A protein surface that mixes charged side chains with exposed hydrophobic ones poses a double problem: a binder must cover the greasy groups while offering partners to any polar groups it takes out of water. The target here, a GNAT family N-acetyltransferase from Eubacteriales, presented such a surface to a nanobody. All structures and outcomes were computed, so the verdicts on binding describe predicted interface quality and were not tested by experiment.

Target: MEKYRKDALNMGIVIRRAEQEDQSELQRLLKYIAALHHAGRPDIFRSGSSKYDAAQLAEILQDERKPVFVAADETRHVFGYAFCIVRESGGDALLNSRRILYVDDLCVEEQSRGRGLGRALLEEVKKHALFLGAQSVELNVWNFNQSAVSFYEHLGFSVQKSILELPLNPSL

Starting nanobody: QVQLQESGGGLVQAGGSLRLSCAASGNILIGSDMGWYRQAPGKEREFVAAITGKGGTYYADSVKGRFTISRDNAKNTVYLQMNSLKPEDTAVYYCASYYLRYWGQGTQVTVSS

The two are predicted to dock like this:
Amino acid sequence: MEKYRKDALNMGIVIRRAEQEDQSELQRLLKYIAALHHAGRPDIFRSGSSKYDAAQLAEILQDERKPVFVAADETRHVFGYAFCIVRESGGDALLNSRRILYVDDLCVEEQSRGRGLGRALLEEVKKHALFLGAQSVELNVWNFNQSAVSFYEHLGFSVQKSILELPLNPSL
Amino acid sequence: QVQLQESGGGLVQAGGSLRLSCAASGNILIGSDMGWYRQAPGKEREFVAAITGKGGTYYADSVKGRFTISRDNAKNTVYLQMNSLKPEDTAVYYCASYYLRYWGQGTQVTVSS
């Protein structure tokens, strides 16, 4: 479906591949999502960090196997993004060969939520996955982020596998 | 608008070779993402090969090592070189652009024993 991409365009927002000139806006949003993860699991996520430094982000933006999509206007304000990784696995005695498009990080700016931009970004991710002959679009979502869990369920994602945690008490 | 036209299909014996061409016209920019897809009778359309704007290539497992996708930006054309053809490669072959939004009409490839 192309509904959400068209809705974004009617608001002056284009869903496109990220460019090197988008770096400052991408960093702003990467810091926002890092803070959300820290708030959810401070034992796992550091405070005051971003997932990528400037050199790492520049490298990702050149890497065709790590496509990045943005929702942006003509002023290069970035309303949201999707960082993706092409993964190939299997092809052995146990596992069939698989190509997937892994969504490593998807973010929509808080004040832009409810405008369908997350759906527009994922719509473009799905089209890119189909273009590459990928069998699925896959991601991990942190359970503490229930709004993200609900968002992906509404878009037709289902659980492939679960990582279960048994916290340990040092007094035991 | 974007117009895509495939050519180069035909009848070939198993083990033979064909080269398909996909000529693009209209407002397709040099370096757009292009791909080849195929549909055999009674089957769903399946991915064969893709080439990105920067020249990255992807292949279905069933064709790796036998098929090669390439482009000639000066001619705004994408090719699929098909070697070591097998009867199971028999299908209508389609080229597509811009995340599968634009499709050619297809070219028949028939591989006989």

Residues are numbered sequentially along each chain, with no antibody numbering scheme. The starting nanobody served as the initial working design. Its CDR2 lay against the target's Glu64 and Arg99, its CDR3 reached the helix bearing Lys127 and His128, and its framework residues Tyr37 and Phe47 met the target's Phe131 and Leu132. Below, mutated residues belong to the nanobody and the residues they contact belong to the target.

The first design combined I51M, Y58W and R101I. In CDR2, Ile51 had grazed Phe131 and Tyr58 had packed against Arg99 and Leu132, while Arg101 in CDR3 had formed salt bridges with Glu2 and Glu124. Predicted binding was essentially unchanged, and the mutations were dropped. Met51 stayed peripheral, Trp58 lay against Arg65, Val86 and Leu132, and Ile101 gave up the salt bridges. Either each change mattered little or their effects cancelled.

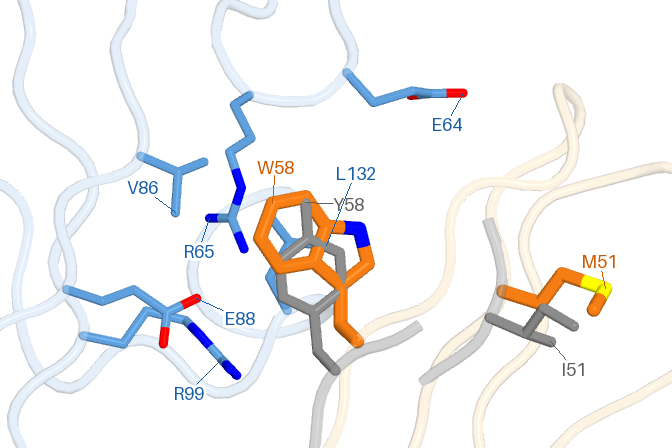
Y58W and I51M are shown with the target's Arg65, Val86, Arg99 and Leu132, with old side chains gray, new ones orange and target residues blue. In every panel, a dashed line is a polar contact in that particular model; the text counts only contacts that most of the models share.

D33N, G56F and Y99A followed. Asp33 in CDR1 had rested on Phe131, Gly56 in CDR2 had brushed Glu64, and Tyr99 in CDR3 had packed against Glu124, Lys127 and His128. Computed binding fell steeply. No reliable placement of the nanobody emerged, so the loss could not be traced to any one mutation.

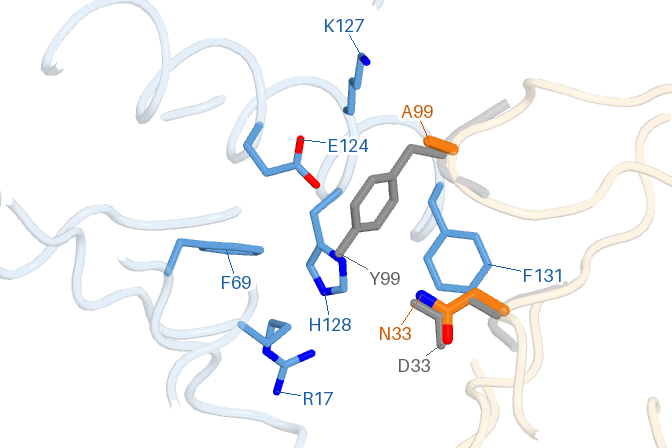
Y99A and D33N are shown with the target's Glu124, Lys127, His128 and Phe131.

The next design carried T52K, G53L and Y58I, all in CDR2. Thr52 had hydrogen-bonded to Glu64, Gly53 had just reached that residue, and Tyr58 had covered Arg99 and Leu132. It came out far behind in the prediction, with no trustworthy binding geometry. Crowding near Glu64 and loss of the flat ring were both plausible causes.

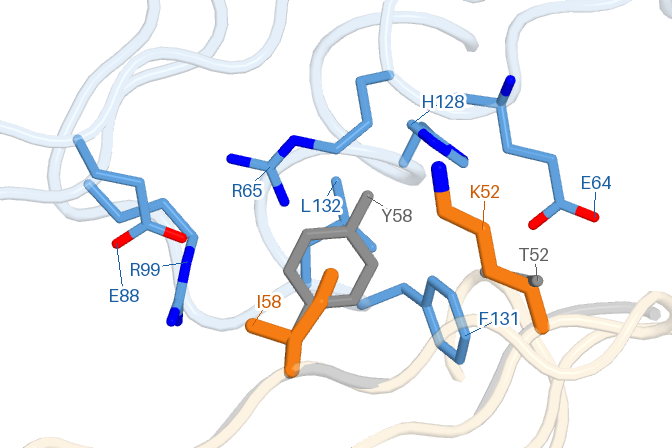
Y58I and T52K, overlaid on the working design's pose, are shown with the target's Glu64, Arg99 and Leu132.

T52L was paired with Y98Q, replacing the threonine bonded to Glu64 and a CDR3 tyrosine that had no stable partner. Predicted affinity increased, and this became the working design. Leu52 packed against Glu64, and Gln98 lightly touched Phe131. The backbone of the nanobody's Gly53 now hydrogen-bonded to Glu64, and its Lys54 to the backbone of Gln62. Leucine may have seated the loop better, although the two mutations were not separated.

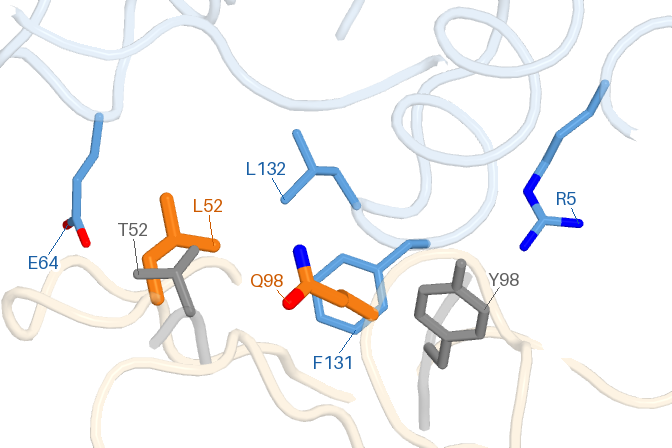
T52L and Y98Q are shown with the target's Glu64, Phe131 and Leu132.

Y58D, Y59D and Y99W then replaced three tyrosines. Tyr58 had hydrogen-bonded to Arg65 and packed against Val86, Arg99 and Leu132. Tyr59 had bonded to Arg99 through its backbone, and Tyr99 had lain against Phe69, Glu124, Lys127 and His128. Predicted binding was greatly reduced, and the complex could not be modelled with confidence. Aspartates might seem suited to nearby arginines, but a short carboxylate at position 58 was probably a poor cover for valine and leucine.

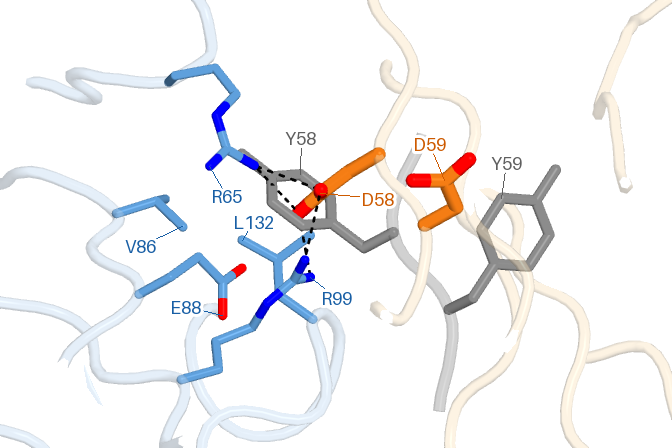
Y58D and Y59D are shown with the target's Arg65, Val86, Arg99 and Leu132.

Another design contained K54G, Y99I and R101E. Lys54 had packed against Glu64 and bonded to the Gln62 backbone, Tyr99 had leaned on the Lys127 helix, and Arg101 had paired with Glu124 despite the like charge of Arg5 nearby. Computed binding went down. Glu101 formed salt bridges with Arg5 and Lys127, but Gly54 kept only its backbone bond to Glu64, Ile99 found no lasting partner, and the nanobody's Tyr58 lost Arg65. The new ion pairs apparently did not offset the losses.

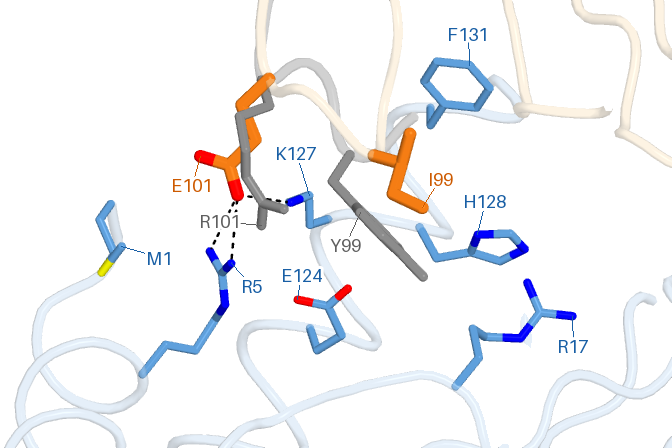
R101E and Y99I are shown with the target's Arg5, Glu124, Lys127 and His128.

G35L and K54E altered a CDR1 glycine at the edge of Phe131 and the lysine lying on Glu64. Predicted affinity decreased sharply, leaving no dependable pose. Glu54 would have put a negative charge beside Asp63 and Glu64, and Leu35 may have lacked room. Either could have accounted for the result.

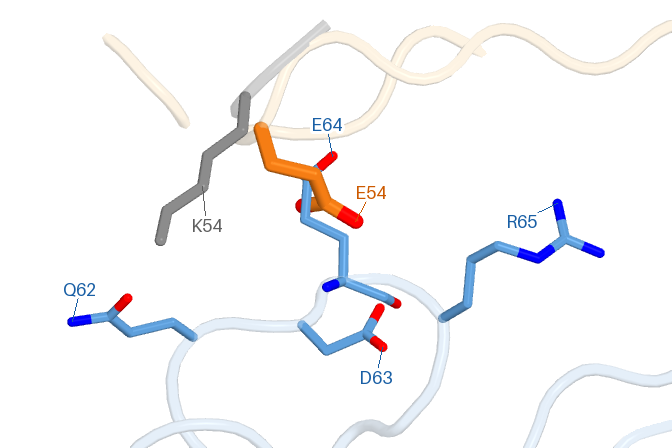
K54E, overlaid on the working design's pose, is shown with the target's Gln62, Asp63, Glu64 and Arg65.

G53Y and R101Y introduced rings where Gly53 had made a backbone hydrogen bond to Glu64 and Arg101 had paired with Glu124. This design came out behind in the prediction. Tyr53 kept the bond and added packing on Glu64, while Tyr101 hydrogen-bonded to Arg5 and Lys127, and the nanobody's Tyr99 slipped off Lys127. The contacts did not clearly explain the decline, though losing a flexible glycine may have strained CDR2.

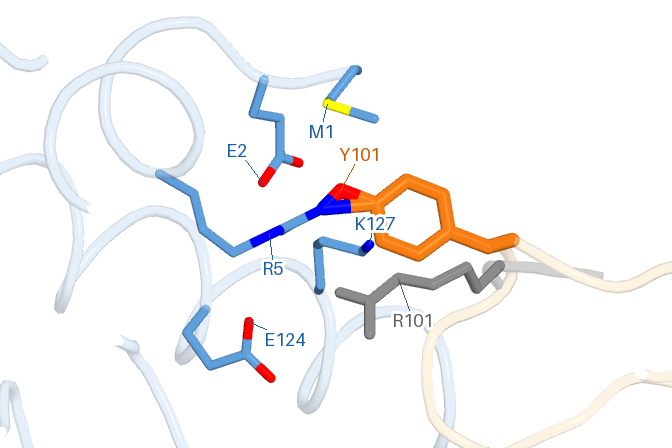
R101Y is shown with the target's Glu2, Arg5, Glu124 and Lys127.

G56T was tested alone, at a glycine whose backbone had bonded to Glu64. Predicted binding improved, and the working design took on the mutation. Thr56 preserved the backbone interaction, added side-chain hydrogen bonding to Glu64, and packed against Glu64 and Arg65. Threonine probably suited the site because its hydroxyl could serve the carboxylate while its compact body rested on the neighbouring side chains.

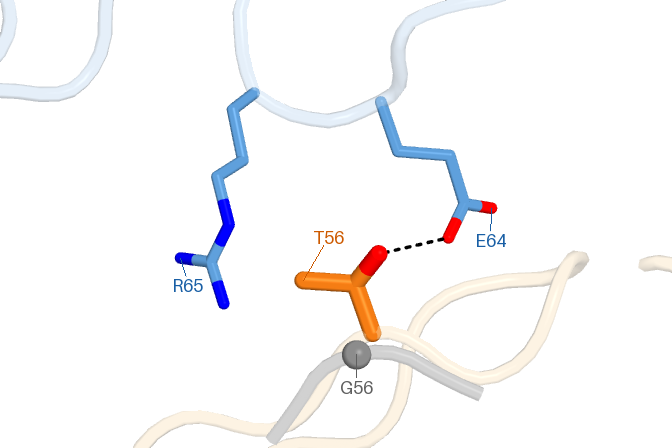
G56T is shown with the target's Glu64 and Arg65.

G55K changed the adjacent glycine, whose backbone had also bonded to Glu64. Computed binding stayed about level, and the mutation was set aside. Lys55 made only glancing contact with Glu64 and formed no salt bridge, a reminder that opposite charges need suitable geometry to pair.

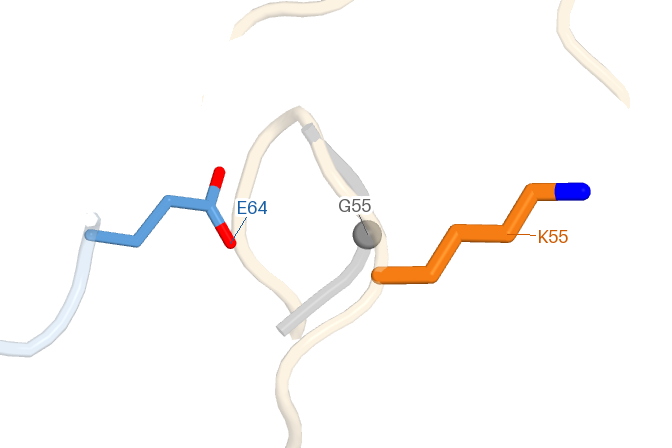
G55K is shown with the target's Glu64.

G31N concerned a CDR1 glycine with no consistent target contact. Predicted affinity held steady, so the working design stayed as it was. Asn31 likewise stayed clear of the target, presumably facing solvent.

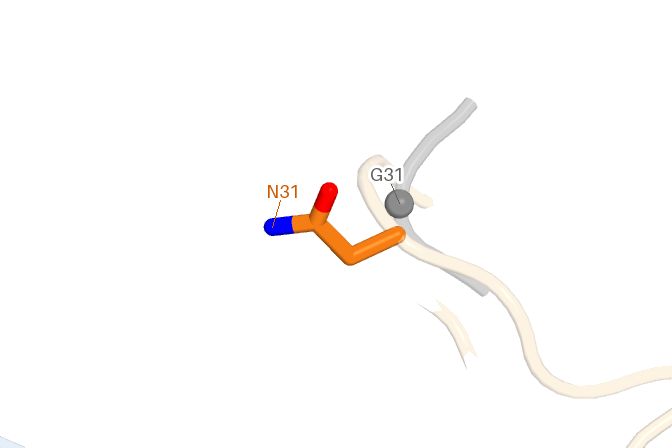
G31N is shown with no target residue close enough to be drawn.

Y59L came with R101N. Tyr59 had made a backbone hydrogen bond to Arg99, and Arg101 had paired with Glu2 and Glu124 while lying near Arg5 and Lys127. The design finished about even in the prediction and was not kept. Leu59 retained the backbone bond, which evidently did not require a ring, and Asn101 only skimmed Lys127.

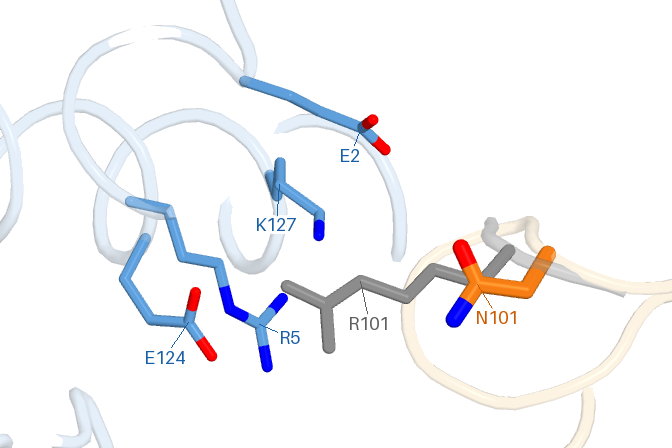
R101N is shown with the target's Glu2, Arg5, Glu124 and Lys127.

T56L and A96D replaced the threonine bonded to Glu64 and a CDR3 alanine on the fringe of Phe131. Predicted binding was reduced. Leu56 kept the packing and the backbone bond but had no hydroxyl for Glu64. Asp96 scarcely touched Phe131, and CDR3 contacts shifted: its Gln98 gained bonds to Lys127 and His128, while its Tyr99 and Leu100 lost packing. The missing hydroxyl, the new charge or both may have been responsible.

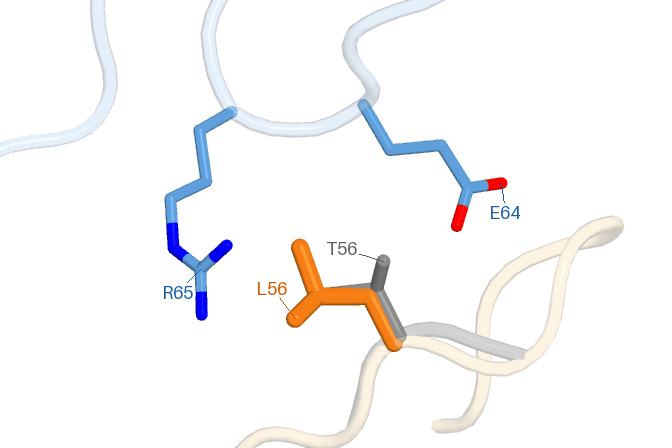
T56L is shown with the target's Glu64 and Arg65.

R101A, on its own, removed the arginine that had bridged to Glu2 and Glu124. Computed binding hardly moved, and the working design kept its arginine. Ala101 made no persistent contact, so the salt bridges seemed to be worth little, perhaps because repulsion from Arg5 and Lys127 offset them.

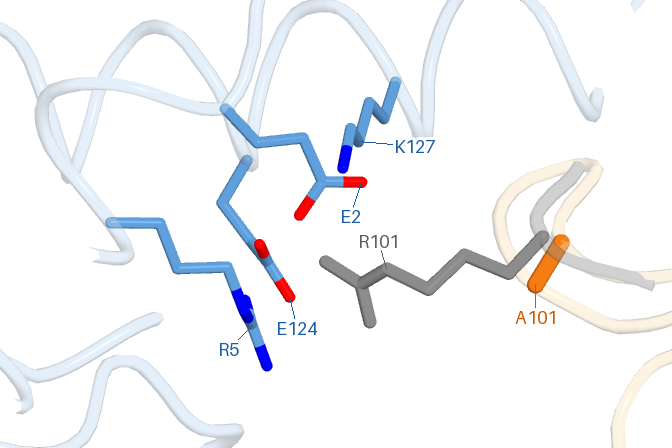
R101A is shown with the target's Glu2, Arg5, Glu124 and Lys127.

L52I exchanged the leucine packed on Glu64 for its isomer. Predicted affinity decreased greatly. Ile52 touched both Glu64 and Phe131, but the nanobody's Gly53 lost its backbone bond to Glu64, and its Lys54 lost the bond to Gln62. Those were the bonds that had appeared with T52L. Isoleucine, like the original threonine, branches at the beta carbon, and bulk so near the backbone may have kept the loop from settling.

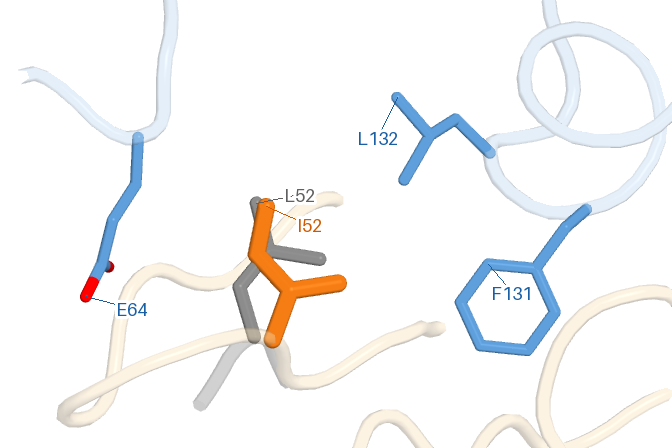
L52I is shown with the target's Glu64, Phe131 and Leu132.

G31N returned alongside Y58F and Y99P. Gly31 had been out of contact, Tyr58 had packed against Arg65, Val86, Arg99 and Leu132, and Tyr99 had lain against Phe69, Glu124, Lys127 and His128. Computed binding went up, making this the working design. Phe58 kept the same partners, while neither Asn31 nor Pro99 engaged the target. Elsewhere in the nanobody, Leu52 reached Leu132, the Thr57 backbone bonded to Arg65 and Gln98 bonded to His128, although Leu100 lost its packing and Lys54 its bond to Gln62. Since G31N alone had been neutral, the gain probably arose from Y58F, Y99P or both, perhaps through a slight reseating of the loops.

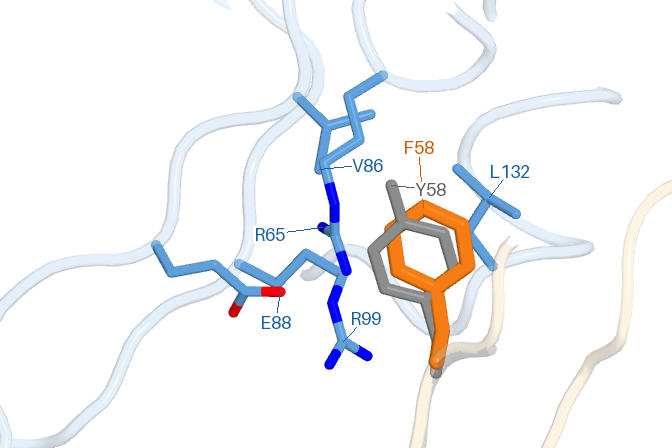
Y58F is shown with the target's Arg65, Val86, Arg99 and Leu132.

That design was the best overall. It carried G31N, T52L, G56T, Y58F, Y98Q and Y99P, had a confidently modelled interface, and came out far ahead of the starting nanobody in the prediction.

Final nanobody: QVQLQESGGGLVQAGGSLRLSCAASGNILINSDMGWYRQAPGKEREFVAAILGKGTTFYADSVKGRFTISRDNAKNTVYLQMNSLKPEDTAVYYCASQPLRYWGQGTQVTVSS

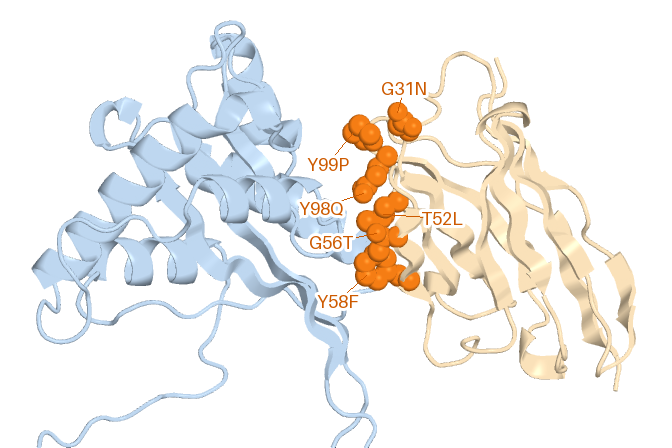
The whole final complex is shown with the target pale blue, the nanobody pale orange and side chains that differ from the start as orange spheres.

The predictions favored a CDR2 fitted closely around the target's Glu64 and Arg65, with leucine at nanobody position 52, backbone hydrogen bonds from positions 53 to 57, and a small hydroxyl-bearing threonine at 56. They also favored an aromatic ring at 58 over the target's Val86, Arg99 and Leu132. The target's Phe131 and Leu132 remained covered by the nanobody's Asp33, Phe47 and Ala50, with Tyr37 bonded to the Phe131 backbone, although the value of these contacts was never isolated. In CDR3, the best design used glutamine at 98 to reach the target's His128 and needed no ring at 99, while the salt bridges of Arg101 proved dispensable.

The clearest thing to avoid was isoleucine at 52. Bulky residues at 53 or 56, loss of the lysine at 54 and a nonaromatic residue at 58 also accompanied weaker predicted binding, but only in combination with other mutations.